A phenylalanine on a strand, next to a patch of helical leucines, is the most distinctive residue of this site on the bacterial toxin RelG. The binder was a nanobody, numbered here sequentially along its chain. All structures and effects below were computed from predicted complexes, and none was measured.

Target sequence: MAYKLRFAKSAIKDLTELDPPLVRAILRYLHQHVEMSDNPRVEGKALKGKLAEYWRYRIGDYRVLCVIQDNILTVLVIKAGHRKDIYR

Starting nanobody: QVQLVESGGGLVQAGGSLRLSCAASGILVSLNDMAWYRQDPGKQRALVARIDLFGSINYDDSVKGRFTISRDNAKNTVHLQMNSLKPEDTAVYYCNAYSRIPFESYWGQGTQVTVSS

This is the structural model for those sequences.
């Protein structure tokens, strides 16, 4: 069964600051690759260094940082933003 | 503030048609799962039709082929076209919006639909 998609308060804040068409594109991407997929790691990549616990998806110039919790079949979105801003 | 305002209800003879409208403010229908529910007195609200933010549509089996949900993003409205109405469709109809961020549900005040035989 597919993973459950969850959003941390920080991600909710990030997403509410973006233009609606972009939010919808990000949500569509996450729906397709997390909720409708058996494997949330088909796309994206693991980050390194201080961010080694995070998985990153790319949607155009935007990035979504997640924690993938395999034990409870959950992808928790932590941050979303433009590639220039996401790591601040 | 989020507001959902239903309109278009009324009295109609069996076999007739009505078009319900839901005007949204404080949210965008394009970013929410939108639905129509109906409620008989003393019962819980039951799903009639849903259109999710990605455009996927679901209907209760009792209304398939007779009802059509649609969304107008430019006017920020959702509609329910109800054809071939039956007395069993008599209920209060509610517009519902479900936000996936932050997982919150919003309801209108409802509009009465009465189908006479």
């Amino acid at each position: 069964m597919a993973y459950k998609l969850r959003f941390a308060k920080s991600a909710i804040k990030d997403l509410t600051e973006l233009d609606p068409p972009l939010v919808r594109a990000i949500l569509r991407y996450l729906h397709q690759h997390v909720e409708m997929s058996d494997n949330p790691r088909v796309e994206g990549k693991a980050l390194k260094g201080k961010l080694a616990e995070y998985w990153r998806y790319r949607i155009g110039d935007y990035r979504v940082l997640c924690v993938i919790q395999d034990n409870i079949l959950t992808v928790l979105v932590i941050k979303a933003g433009h590639r220039k801003d996401i790591y601040r | 503030q989020v507001q959902l305002v239903e309109s278009g209800g009324g009295l109609v003879q069996a076999g007739g048609s009505l078009r319900l409208s839901c005007a949204a403010s404080g949210i965008l229908v394009s970013l929410n799962d939108m639905a129509w529910y109906r409620q008989d007195p003393g019962k819980q609200r039951a799903l009639v039709a849903r259109i999710d933010l990605f455009g996927s549509i679901n209907y209760d089996d009792s209304v398939k082929g007779r009802f059509t949900i649609s969304r107008d993003n430019a006017k920020n409205t959702v509609h329910l076209q109800m054809n071939s109405l039956k007395p069993e469709d008599t209920a209060v109809y509610y517009c519902n919006a479900y936000s996936r961020i932050p997982f919150e549900s919003y309801w209108g005040q409802g509009t009465q639909v009465t189908v006479s035989s």

In the starting model, the binder's L28 and L31 (CDR1) lay against the target's P20, with L31 also reaching V23 and R24. In CDR2, L53 met the target's L27, while F54 covered L27, R28 and H31. In CDR3, I101 and F103 both touched the target's phenylalanine, F7. Each variant was built on the best design so far, the incumbent, and compared with it.

## Variant 1: position 100

With R to D at position 100, in CDR3, the nanobody was predicted to perform worse than the incumbent. The arginine had only grazed the target's F7, H31 and E35, yet the variant could not be placed reliably. An aspartate near E35 would bring like charges together, a plausible cause.

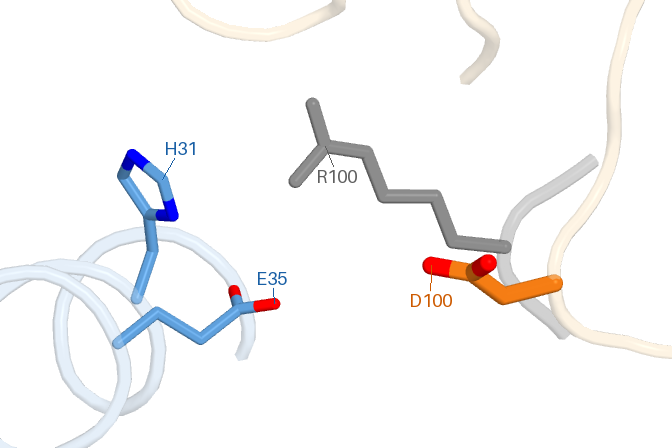
R to D at position 100, laid onto the earlier pose near the target's H31 and E35, with the old side chain gray, the new one orange and target residues blue. Here and below, any dashes link polar atoms that lie close in one sampled model; the text counts only contacts that most of the models share.

## Variant 2: position 53

L to G at position 53 was modelled as an affinity-reducing mutation. The leucine had rested against the target's L27, and with glycine no dependable pose emerged. Glycine removes the side chain and loosens the backbone, and either could have unsettled CDR2.

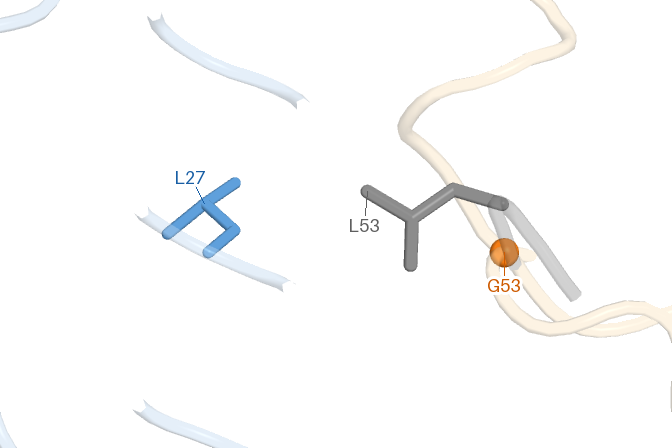
L to G at position 53, with the target's L27.

## Variant 3: position 31

L to Y at position 31 kept predicted affinity near baseline. The tyrosine retained the target's P20 and R24 but exchanged V23 for P21. The binder's S30 gained a backbone hydrogen bond to R24 and F103 reached I12, while L28 lost P20, L53 lost L27 and I101 lost F7. Gains and losses apparently cancelled, and the leucine stayed.

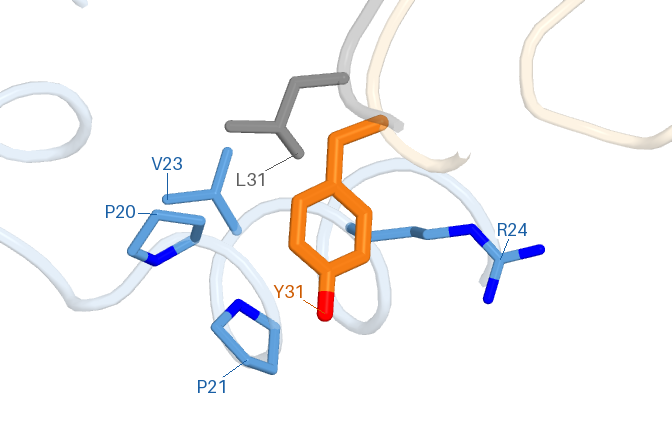
L to Y at position 31, with the target's P20, P21, V23 and R24.

## Variant 4: position 103

Under F to Y at position 103, computed binding was better. The phenylalanine had touched only the target's F7, whereas tyrosine lay along L5, R6 and F7 and hydrogen-bonded to the L5 backbone. The added hydroxyl probably suited the exposed polar groups of this strand. The binder's S30 also gained a backbone hydrogen bond to R24, and this variant became the incumbent.

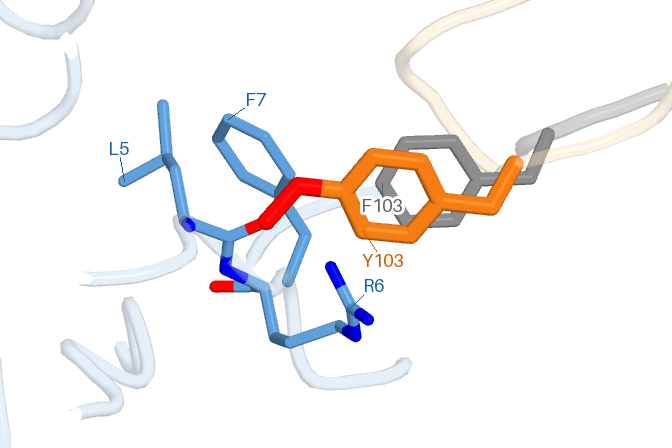
F to Y at position 103, with the target's L5, R6 and F7.

## Variant 5: position 54

For F to Y at position 54, predicted binding deteriorated sharply. The phenylalanine had spanned the target's L27, R28 and H31, and the tyrosine variant had no trustworthy pose. In this design, the extra hydroxyl may have been hard to accommodate against the helix.

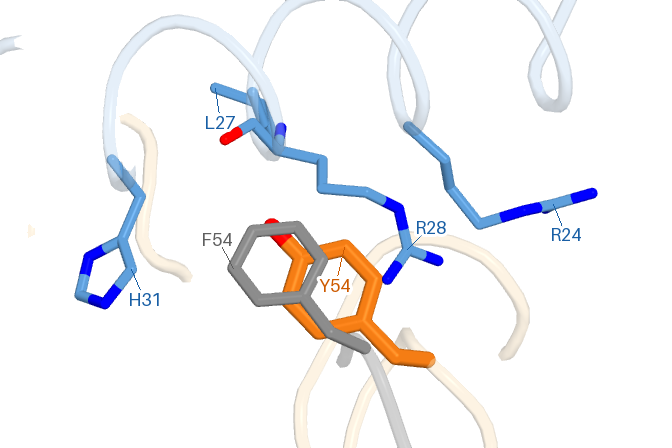
F to Y at position 54, with the target's R24, L27, R28 and H31.

## Variant 6: positions 30 and 100

Combining S to G at position 30 with R to N at position 100 gave a variant predicted to perform far worse. In the incumbent, S30 made a backbone hydrogen bond to the target's R24, and R100 now formed a salt bridge with E35. The variant found no reliable placement. Asparagine cannot supply that positive charge, but the glycine may share the blame.

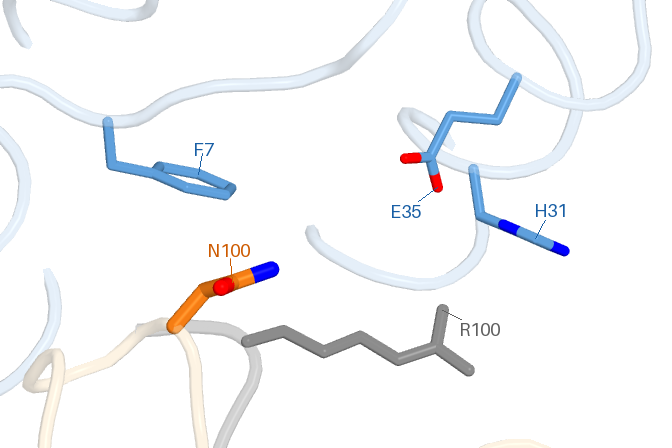
R to N at position 100, with the target's F7, H31 and E35.

## Variant 7: position 101

I to L at position 101 was affinity-neutral in the model. Leucine kept the target's F7 and L15 and additionally reached L27. This greasy patch seemed to accept either isomer, and the incumbent stood.

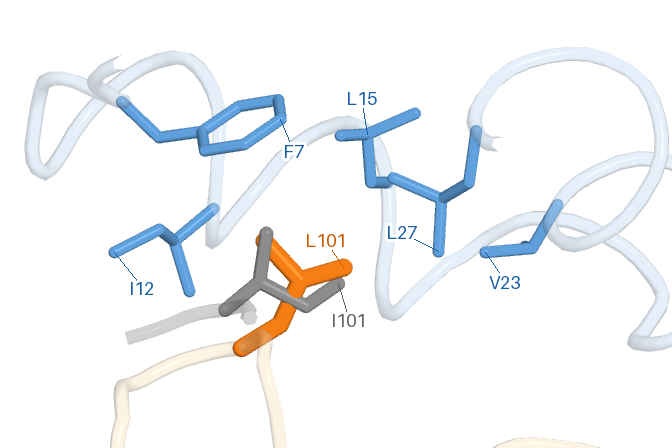
I to L at position 101, with the target's F7, I12, L15, V23 and L27.

## Variant 8: position 53

L to I at position 53 left expected affinity about where it was. Isoleucine met the target's L27 as leucine had, though the binder's Y103 lost touch with F7. Alongside the glycine result, this suggested that hydrophobic bulk mattered here more than exact branching. The mutation was not kept.

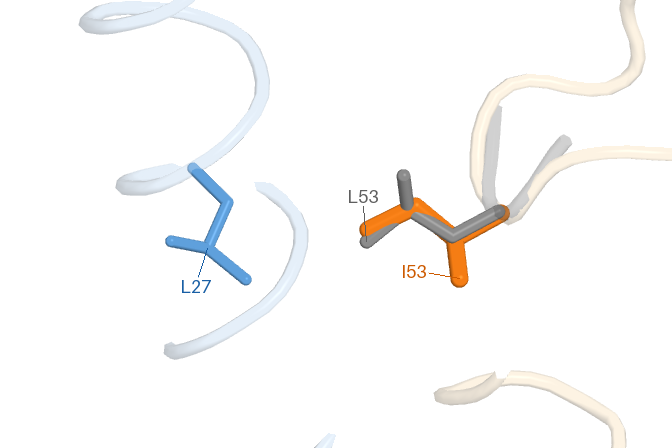
L to I at position 53, with the target's L27.

## Variant 9: positions 101 and 103

Under I to L at position 101 plus Y to E at position 103, predicted binding was better. L101 again added the target's L27 to F7 and L15. The glutamate gave up the tyrosine's hydrogen bond and strand packing, and made no stable contact of its own.

Since the leucine alone had been neutral, the gain seemed to need the glutamate, although the contacts do not explain it. Attraction to the target's nearby K4 and R6 is one possibility. Both mutations entered the incumbent.

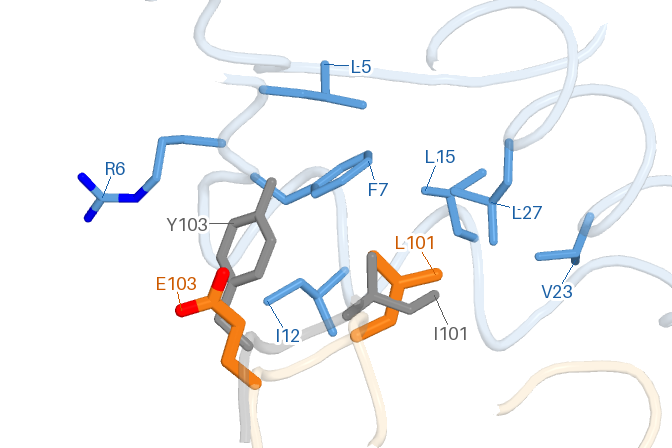
I to L at position 101 and Y to E at position 103, with the target's L5, R6, F7, I12, L15, V23 and L27.

## Variant 10: position 54

With F to H at position 54, modelled binding fell steeply. The phenylalanine's contacts with the target's L27, R28 and H31 gave way to an uncertain pose. A smaller, more polar ring is probably a poor cover for a leucine and the aliphatic stem of an arginine.

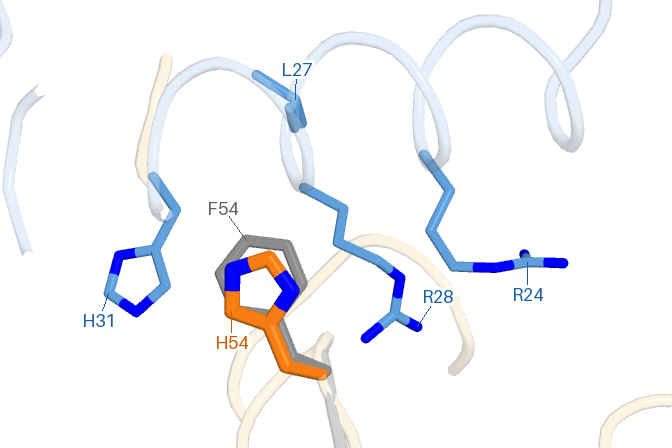
F to H at position 54, laid onto the earlier pose beside the target's R24, L27, R28 and H31.

## Variant 11: positions 100 and 101

The variant with R to F at position 100 and L to F at position 101 was predicted to perform far worse and could not be docked with confidence. It removed the arginine that paired with the target's E35 and put a rigid ring where leucine had fitted among F7, L15 and L27. Lost charge, crowding or both could be responsible.

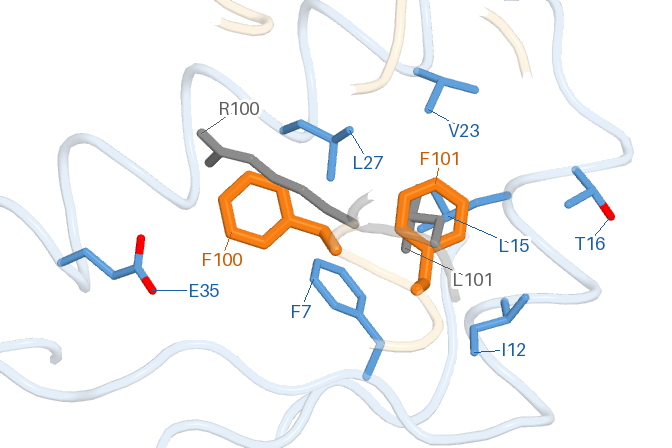
R to F at position 100 and L to F at position 101, with the target's F7, I12, L15, T16, V23, L27 and E35.

## Variant 12: positions 31 and 53

L to Y at position 31 with L to T at position 53 was strongly affinity-reducing in the prediction. L31 had covered the target's P20, V23 and R24, while L53 by now only brushed R24 and L27. No convincing pose remained. The tyrosine had been tolerated earlier, which casts suspicion on the smaller, polar threonine, but the background had changed too.

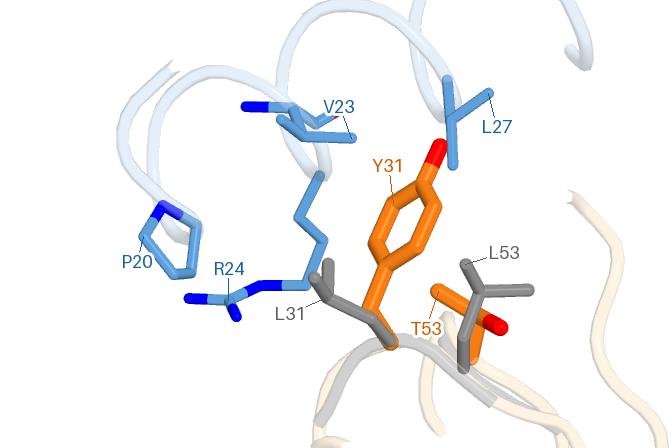
L to Y at position 31 and L to T at position 53, laid onto the earlier pose by the target's P20, V23, R24 and L27.

## Variant 13: positions 30 and 53

S to P at position 30 and L to R at position 53 together lowered predicted affinity greatly. Both original residues had only skimmed the target's R24, with L53 also near L27, yet the variant's placement was unreliable. Proline could have distorted CDR1, or arginine could have been repelled by R24.

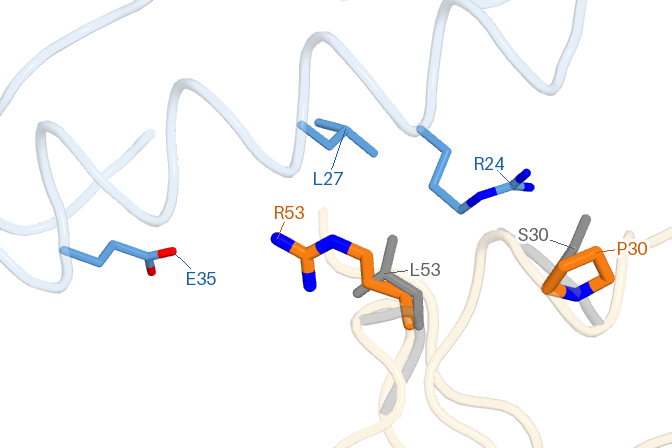
S to P at position 30 and L to R at position 53, with the target's R24, L27 and E35.

## Variant 14: positions 30 and 100

Under S to I at position 30 and R to L at position 100, computed binding was much worse, with no well-defined pose. S30 had made only slight contact with the target's R24, whereas R100 had paired with E35. Losing that salt bridge would fit the other replacements of R100, though the isoleucine's part was not isolated.

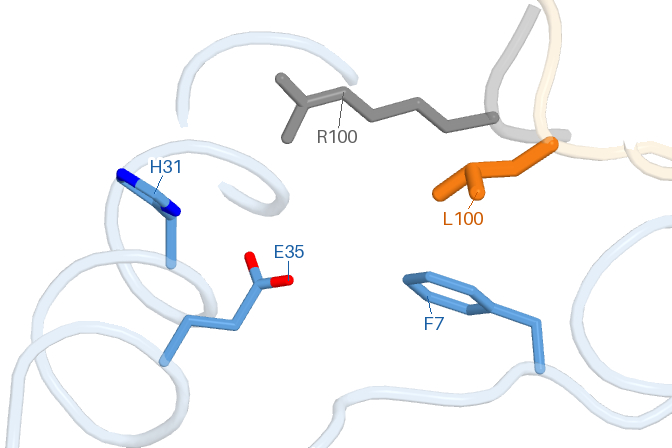
R to L at position 100, with the target's F7, H31 and E35.

## Variant 15: positions 30 and 101

For S to L at position 30 with L to W at position 101, predicted binding deteriorated greatly, and the pose shifted. L30 settled against the target's P20 and V23, where serine had merely grazed R24. W101 kept F7 but left L15 and L27 for L5 and E35, hydrogen-bonding to the latter.

The binder's L28 moved from P20 to T16, L31 traded P20 and V23 for L27, and F54 gained a backbone hydrogen bond to R28. The larger side chains apparently displaced the nanobody, and the new contacts did not compensate.

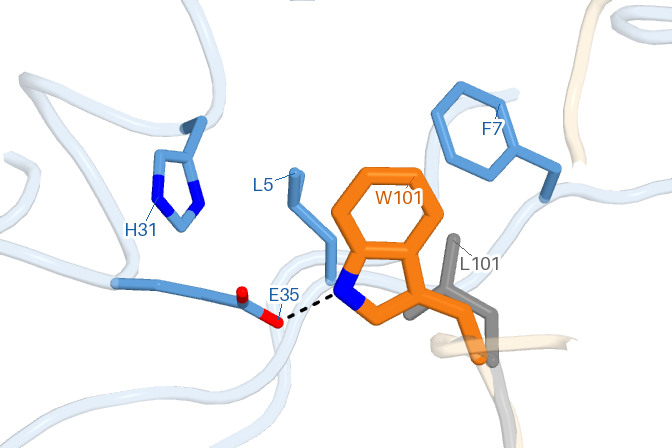
L to W at position 101, with the old binder laid onto the new pose and the target's L5, F7, H31 and E35.

## Variant 16: positions 54 and 102

The variant with F to Y at position 54 and P to S at position 102 was predicted to perform on par with the incumbent. Y54 kept the target's L27 and R28 and hydrogen-bonded to their backbone, but lost H31. S102 only brushed I12, which proline had pressed against, and the binder's E103 gained a salt bridge with K4.

The same tyrosine had been very costly in variant 5, so its effect evidently depended on context, perhaps on the altered CDR3. Neither mutation was kept.

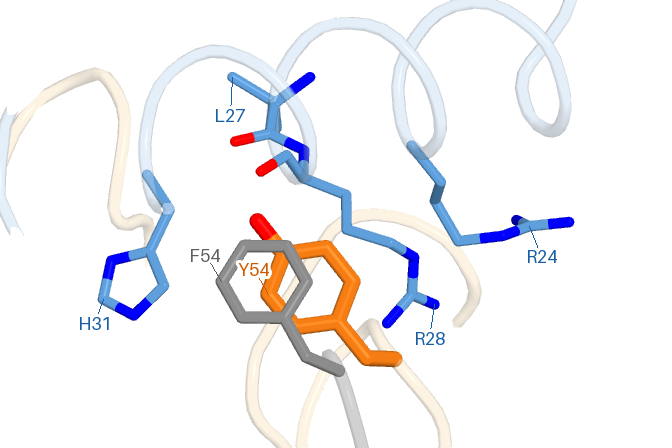
F to Y at position 54, with the target's R24, L27, R28 and H31.

## Variant 17: position 31

L to V at position 31 was modelled as strongly affinity-reducing. Valine held on to the target's P20 but lost V23 and R24. Leucine and the once-tolerated tyrosine both extended to R24, so valine was probably too short.

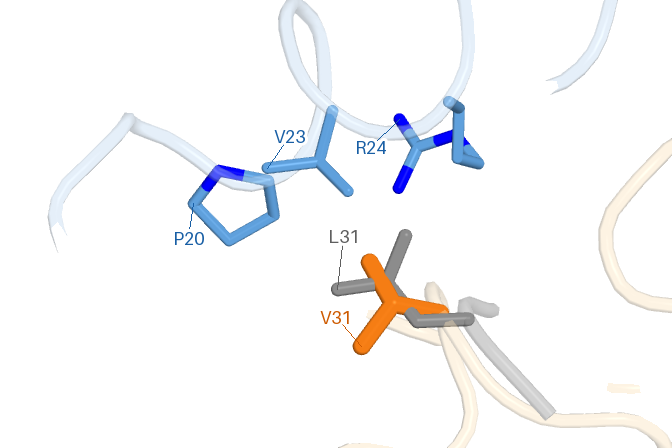
L to V at position 31, with the target's P20, V23 and R24.

## Variant 18: position 102

P to R at position 102 raised predicted affinity greatly. Arginine lay against the target's I12 just as proline had, so its contacts do not account for the gain. Its long aliphatic stem can cover a hydrophobic residue, and removing proline may have let CDR3 settle differently. This variant became the incumbent.

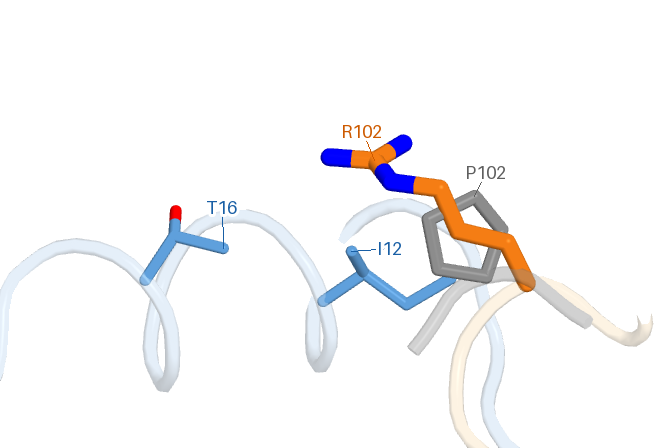
P to R at position 102, with the target's I12 and T16.

## The resulting design

Variant 18 was the best overall, with a confidently modelled interface and far better predicted binding than the start. It carried I to L at position 101, P to R at position 102 and F to E at position 103. In its model, L101 touched the target's F7 and I12, and E103 formed a salt bridge with R6.

Final nanobody: QVQLVESGGGLVQAGGSLRLSCAASGILVSLNDMAWYRQDPGKQRALVARIDLFGSINYDDSVKGRFTISRDNAKNTVHLQMNSLKPEDTAVYYCNAYSRLREESYWGQGTQVTVSS

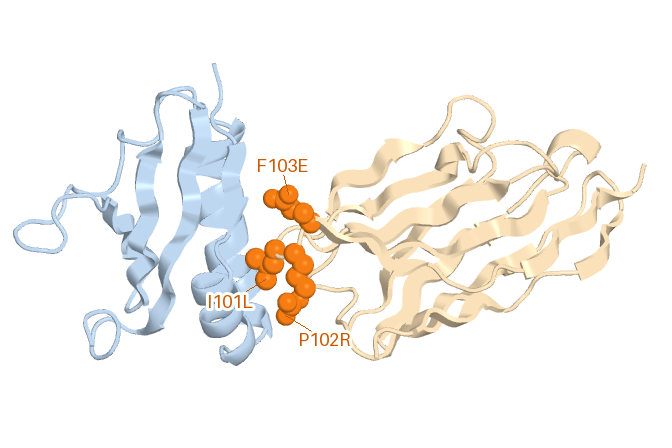
The whole final complex, with the target pale blue, the binder pale orange and side chains that differ from the start as orange spheres.

## What the target wants

Along the target's helix from P20 to H31, the predictions favored hydrophobic cover: the binder's L28 (never varied) at P20, a residue with leucine's reach at 31, leucine or isoleucine at 53, and phenylalanine at 54. Near the target's F7 and I12, they favored a medium aliphatic residue at 101, arginine at 102 and, alongside L101, glutamate at 103 facing the basic strand. They also favored keeping the binder's R100 near E35, since every variant without it fared worse.

The predictions argued against valine at 31, glycine at 53 and histidine at 54, while tyrosine at 54 was tolerated in only one context. Aromatics at 101, polar residues at 53 and replacements of S30 also fared badly, but only in double mutants, so those cautions are less certain.